# A nanobody against a YlxR domain protein

An arginine sits on a loop of our target, its long side chain ending in a positive charge and several hydrogen-bond donors. The target is a YlxR domain-containing protein from the Terrabacteria group, and the binder is a nanobody. All structures and binding effects here are computed; none is measured.

Target sequence: MGIRTCVACRQEAGKGTLVRVVRDPSGRAAIDPGGHARGRGAYLHRDPSCIEIARKKKALERALKAVVSPEVWVQLGV

Starting nanobody: EVQLVESGGGLVQPGGSLRLSCTASGMIFILSVVGWYRQAPGNQRELAATINTRGKIYYADSVKGRFTISRDKNTVYLQMNSLKPEDTAVYYCHLIDLRGDGPARFYWGQGTQVTVSS

Structure prediction before any mutation:
Amino acid sequence: MGIRTCVACRQEAGKGTLVRVVRDPSGRAAIDPGGHARGRGAYLHRDPSCIEIARKKKALERALKAVVSPEVWVQLGV
Amino acid sequence: EVQLVESGGGLVQPGGSLRLSCTASGMIFILSVVGWYRQAPGNQRELAATINTRGKIYYADSVKGRFTISRDKNTVYLQMNSLKPEDTAVYYCHLIDLRGDGPARFYWGQGTQVTVSS
């Protein structure tokens, strides 16, 4: 498949090692585990350290230009 | 493959209570993000409650204070108190497997009907 960059650590990885988060049509972020959802996507390592960096630095909000509600972070494991 | 089986749905009067259970084959729930979605007729499926591997819990505003999510090794529960007609929906157990040995996967149960009506 393809190579993507983690928005937290900025390192490249295969898509299978990353979780995709998308902006839905309402401008809200949602996890897209299958990778098939339409829209702007951002990718993160599943490592808690990358997810915590992304949450603290608002990396998903910047990458997706979207609202990231608290349930998204709970679903990502933080 | 992981299979999720819900139980505990039914018909209840407004103000009543129900407890939903969900069991997973071949999965340890405390190592996964688990939760409950619901879908009323004509609506999109919405997240009602979820609990992650660190024990952090989210409730939708529409159920906060009335619903309680909990879990043990292989079962996740949803205690639903003070039920209202607008809680009528099919409730789906949901598991997110974020372990780092392959693609992230969502698993869904078949759903259990909850009907709140006089």

Numbering runs sequentially along each chain. Each design is compared with the working design, the best so far. We begin with no reliable model of the complex.

## CDR3 and the target's strands

What is the net effect of A104V on predicted binding? A large gain. A credible complex appears, with the binder's Val104 against target Val19 and Pro33. Valine's two extra carbons probably fill out this nonpolar patch. The swap enters the working design.

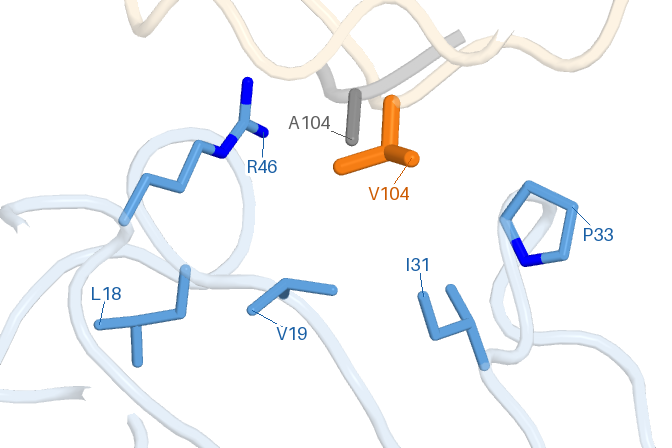
A104V near target Val19 and Pro33, with the old side chain gray, the new one orange and target residues blue. Dashes in these pictures mark polar contacts in a single prediction; the discussion ignores those that don't recur across predictions.

Following L98V and F106L, how does predicted binding compare? It is far worse, and the pose becomes uncertain. In the binder, Leu98 rests on target Leu76, and Phe106 on target Ile31 and Pro33. Both replacements are smaller and may fall short of these partners.

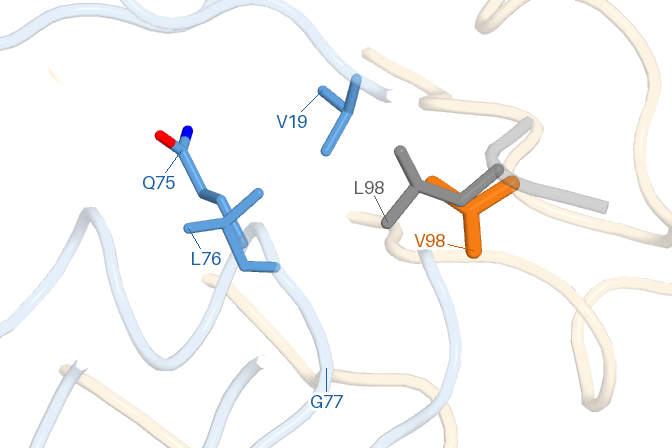
L98V, laid onto the earlier pose, near target Val19 and Leu76.

What verdict describes the predicted consequence of T50V with F106L? Decline. Val50 keeps threonine's contact with target Val74 and adds Gln75, while Leu106 retains target Pro33 but loses Ile31. Either the missing hydroxyl or the missing ring could be responsible.

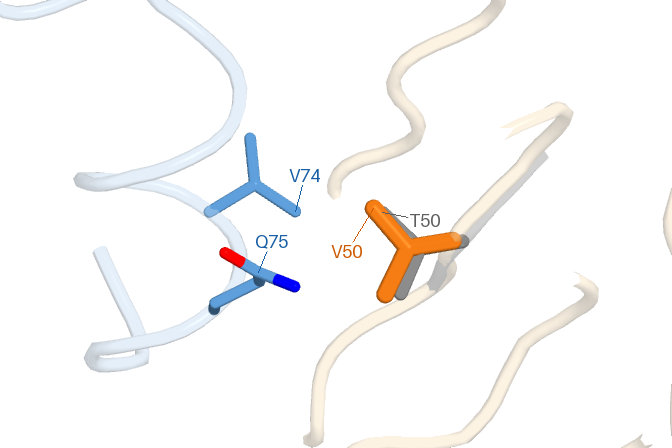
T50V beside target Val74 and Gln75.

## CDR1 and the tip of CDR3

True or false: S32V weakens predicted binding? False, it strengthens it. Neither serine nor valine steadily touches the target, but the binder's Gly102 gains a backbone-to-backbone hydrogen bond with target Gly16. The effect may be indirect, through loop shape. We keep Val32.

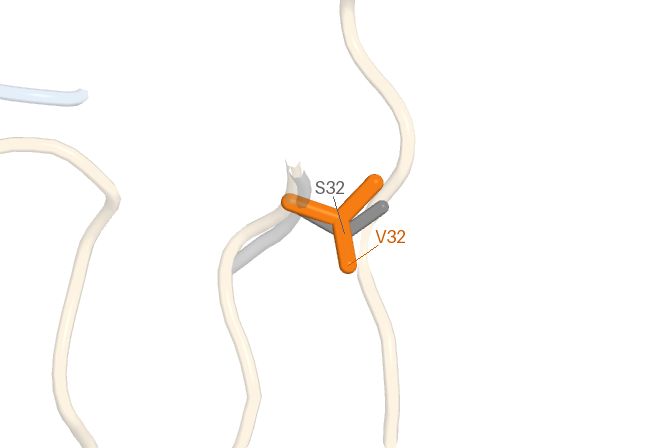
S32V, with no target residue close enough to draw.

Is predicted binding impaired by G100S with G102Y? Yes. Both backbones still hydrogen-bond to target Arg46, but position 102 loses its bond to target Gly16. The binder's Leu98 also loses a backbone bond to Arg46, although Val104 now touches that arginine. Glycine may permit a turn that larger residues distort.

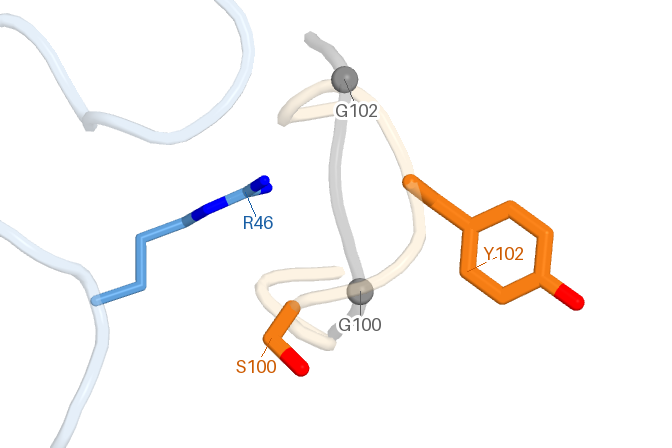
G100S and G102Y near target Arg46, with the old binder laid onto the new pose.

## The target's terminal helix and its neighbors

Suppose we introduce K56R and Y58R: what would happen? Binding would probably weaken. Lys56 only grazes the target, and Arg56 makes no steady contact. Tyr58 lies against target Glu71 and Val74, whereas Arg58 bonds to the backbone of target Val78. Neighboring contacts rearrange, and the binder's Tyr37 loses its hydrogen bond to target Gln75.

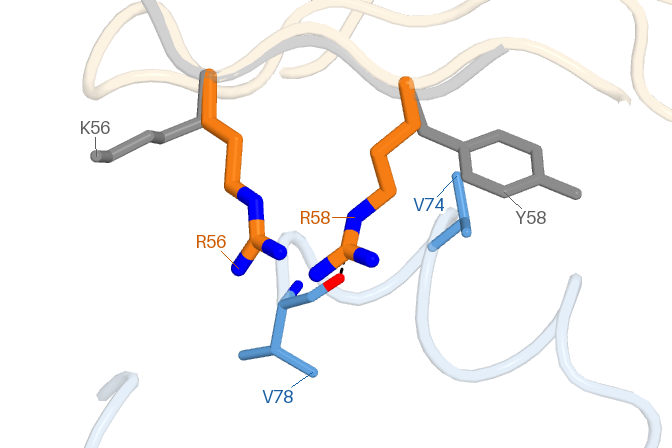
K56R and Y58R near target Val74 and Val78, with the old binder laid onto the new pose.

What is the net predicted effect of L98V with D101F? A large loss. Val98 keeps the backbone bond to target Arg46 but no longer reaches Leu76. Phe101 merely brushes target Gly16, where aspartate also brushes Thr17 and Arg46. Both designs containing Val98 fare badly, suggesting that leucine's length matters, though neither isolates it.

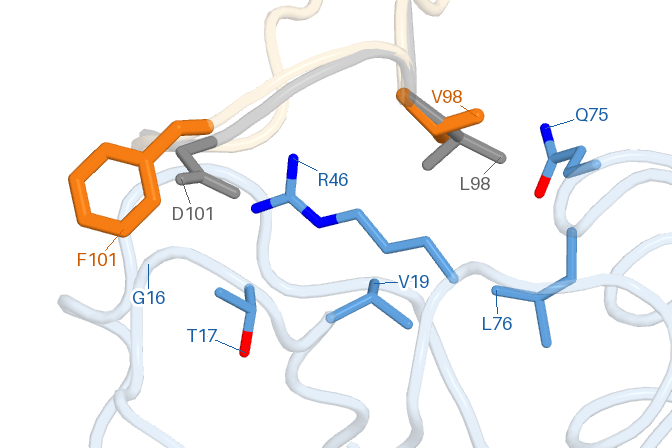
L98V and D101F near target Gly16, Arg46 and Leu76.

Following V33A and I96D, how does the binder compare? It is predicted to bind far worse, with no dependable pose. The binder's Val33 and Ile96 both press against target Gln75. Alanine offers less surface, and aspartate may bury a charge that would rather be in water.

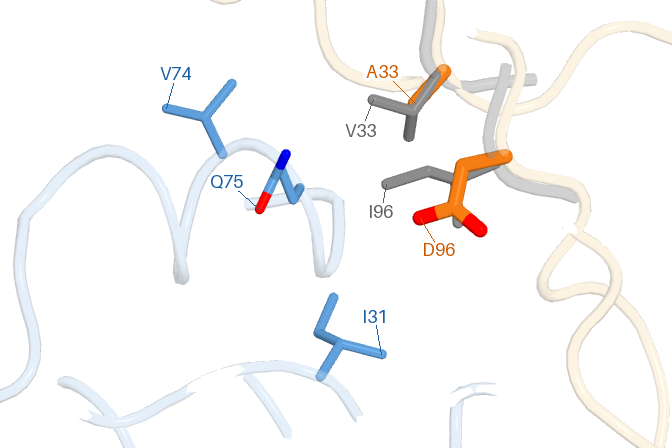
V33A and I96D, laid onto the earlier pose, near target Ile31, Val74 and Gln75.

## Around the target's Pro33

What verdict sums up the prediction for I28D with I96L? Improvement. Position 28 stays clear of the target, while Leu96 keeps target Gln75 and adds Pro33. The binder's Phe106 trades target Ile31 for Gly34, Val104 leaves target Val19, and Leu98 loses its bond to target Arg46. Leucine's shape may fit better, or aspartate may suit an exposed position. Both swaps are carried forward.

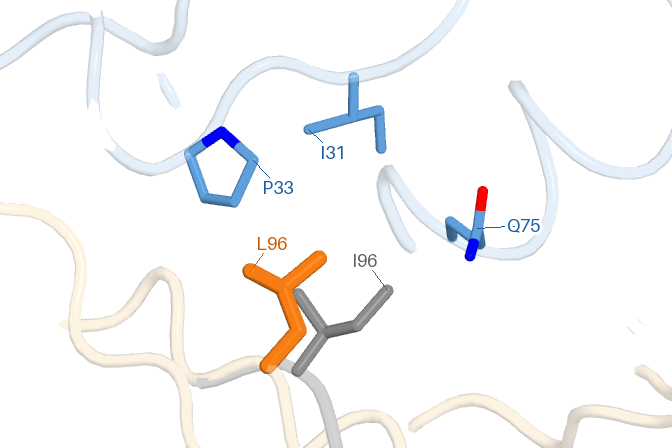
I96L near target Ile31, Pro33 and Gln75.

True or false: L96N with D101S weakens predicted binding? True, greatly. Asn96 only skims target Ile31 and Gln75, giving up leucine's packing on Pro33 and Gln75. Ser101 makes the same faint contacts as aspartate. A polar amide probably suits this patch poorly, though the lost charge at 101 could also contribute.

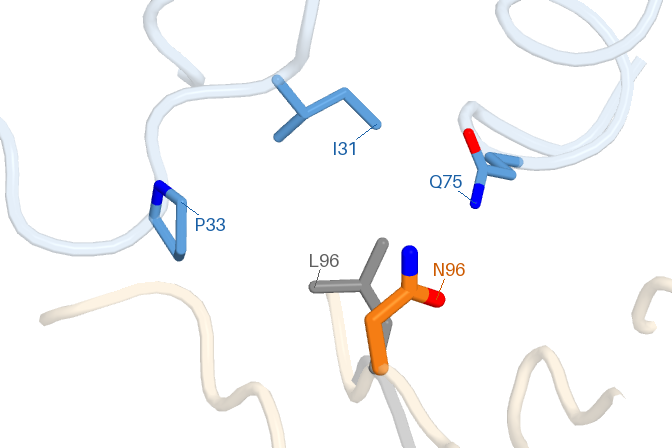
L96N near target Ile31, Pro33 and Gln75.

Is predicted binding impaired by F106Q? No, it is about the same. Glutamine keeps target Pro33 and loses Gly34. The binder's Leu98 and Val104 regain their contacts with target Arg46 and Val19 respectively, while Leu96 leaves target Gln75. The ring seems dispensable here, but with no gain, Phe106 stays.

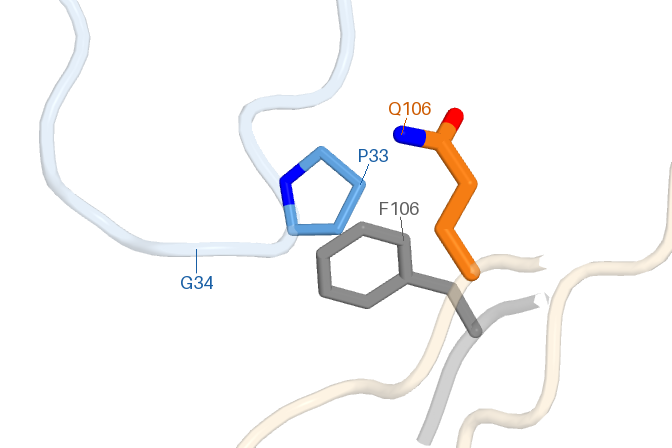
F106Q beside target Pro33 and Gly34.

Suppose we try K56M with L96M: what would happen? Binding would probably weaken sharply. Met56 grazes target Val74 and Val78 as lysine does, and Met96 keeps target Pro33 and Gln75 while adding Ile31. The contacts do not explain the loss.

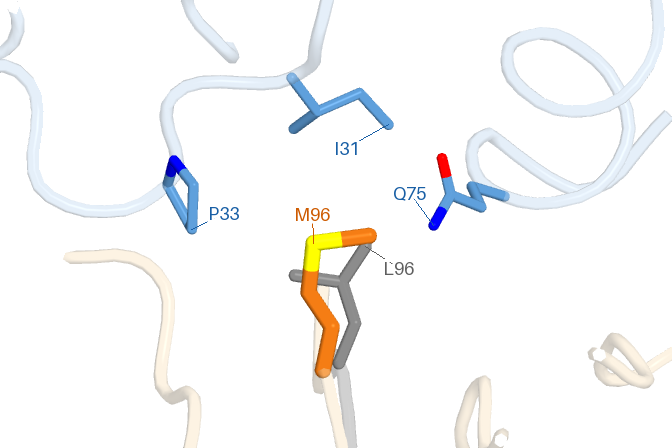
L96M near target Ile31, Pro33 and Gln75.

## CDR2 and the flanking loops

What is the net predicted effect of Y58N with G102T? A large loss, with no trustworthy pose. The swaps remove the binder's ring over target Glu71 and Val74, and put a branched side chain where its backbone meets target Gly16 and Arg46. Either could unsettle the fit.

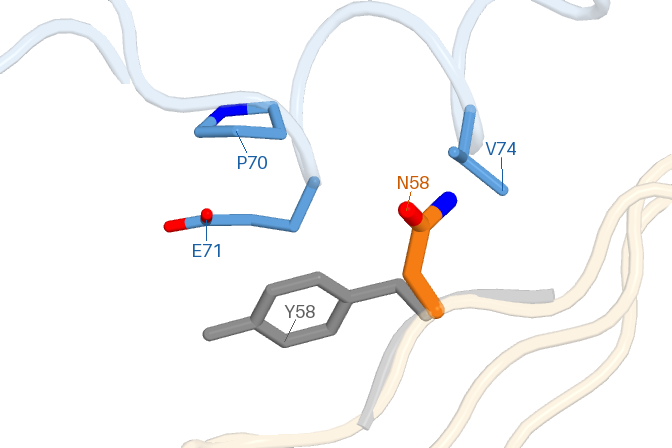
Y58N, laid onto the earlier pose, near target Pro70, Glu71 and Val74.

Following T50Q, how does predicted binding compare? It is far worse. Gln50 touches and hydrogen-bonds to target Gln75 but abandons threonine's contact with Val74, and the binder's Leu98 comes off target Val19. The new bond apparently cannot pay for fitting a longer side chain here.

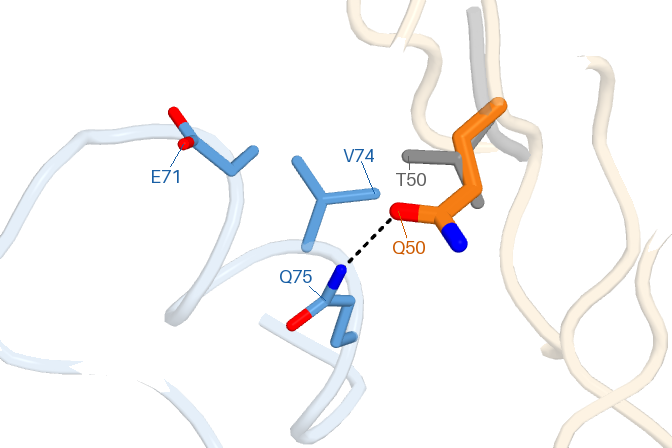
T50Q near target Glu71, Val74 and Gln75.

What verdict captures the prediction for F29V with T53S? Improvement. Neither binder position steadily touches the target before or after, so contacts offer no explanation. Both swaps join the working design.

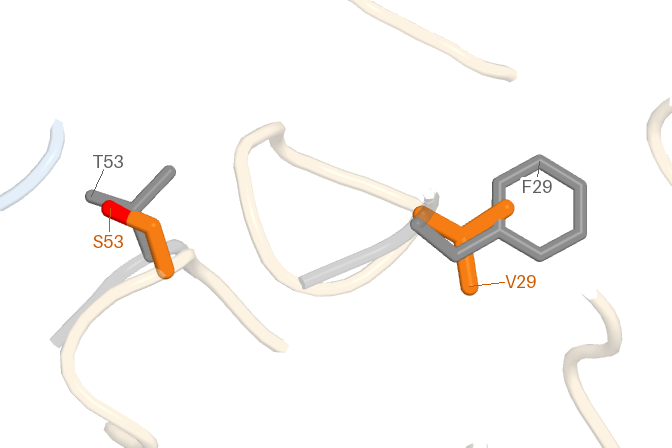
F29V and T53S, with no target residue close enough to draw.

True or false: R54P with V104G weakens predicted binding? True, by a wide margin, and the pose is no longer credible. Arg54 only brushes target Glu52, Gly77 and Val78, but proline may bend CDR2. Gly104 has no side chain to lay on target Pro33, which fits the earlier gain from enlarging alanine to valine.

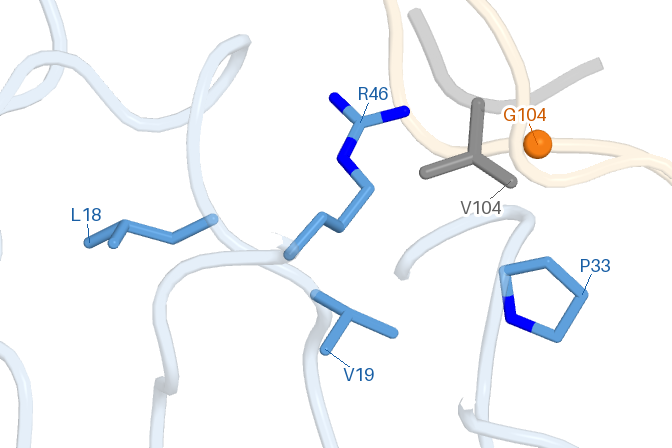
V104G near target Val19, Pro33 and Arg46.

Is predicted binding impaired by Y58N alone? Yes, severely. Asparagine keeps target Val74 but loses Glu71. The binder's Val33 and Tyr37 both let go of target Gln75, and its Asn52 shifts a hydrogen bond from the backbone of target Val74 to Gly77. Arg58 came with a similar rearrangement, so the ring probably holds this face in register.

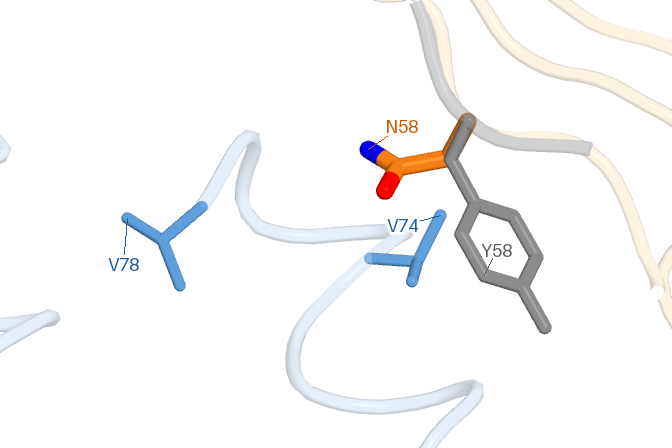
Y58N near target Val74 and Val78, with the old binder laid onto the new pose.

Suppose we introduce G102W: what would happen? Binding would probably fall steeply. Tryptophan leans on target Gly16, but glycine's backbone bonds to target Gly16 and Arg46 both disappear, and the binder's Leu98 leaves target Val19. Every replacement tried at 102 accompanies a loss, suggesting that this turn needs glycine's small size or flexibility.

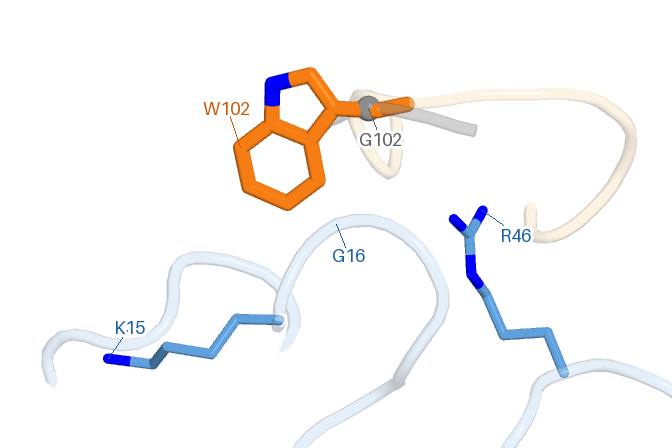
G102W near target Lys15, Gly16 and Arg46.

## What this target wants

The best design carries I28D, F29V, S32V, T53S, I96L and A104V. It has a confidently modelled interface and is predicted to bind far better than the start.

Final nanobody: EVQLVESGGGLVQPGGSLRLSCTASGMDVILVVVGWYRQAPGNQRELAATINSRGKIYYADSVKGRFTISRDKNTVYLQMNSLKPEDTAVYYCHLLDLRGDGPVRFYWGQGTQVTVSS

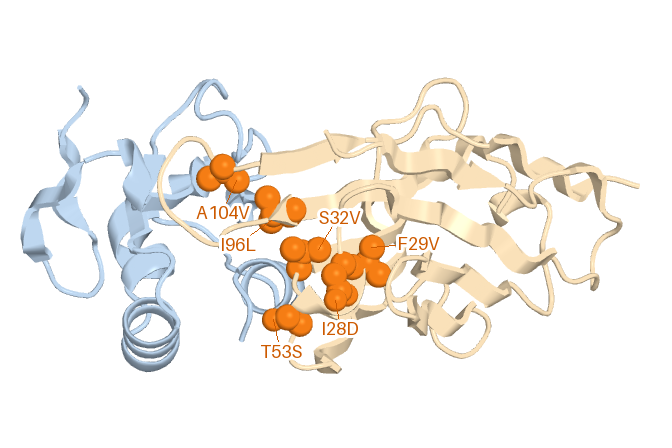
The whole final complex, with the target pale blue, the binder pale orange and side chains that differ from the start as orange spheres.

Along the target's terminal helix, the predictions favor the binder's aromatic Tyr58 over target Glu71 and Val74, with compact Thr50 also on Val74. The binder's Val33 and Tyr37 meet target Gln75, its Leu47 rests on target Glu71, and its Asn52 bonds to the target backbone at Val74 and Val78.

In CDR3, they favor branched nonpolar side chains: Leu96 on target Ile31 and Pro33, Leu98 on target Val19, Arg46 and Leu76, and Val104 on target Pro33. Position 106 tolerates glutamine as well as phenylalanine. At the tip, the binder's Gly100 and Gly102 offer backbone hydrogen bonds to target Arg46, and Gly102 also bonds to target Gly16.

The predictions argue most clearly against bulk at binder position 102, a long side chain at 50 and loss of the ring at 58. Paired swaps also caution against polar residues at 96 and smaller ones at 98 or 104. Added contacts alone do not ensure better predicted binding, and CDR1 positions that make no steady contact can still improve it.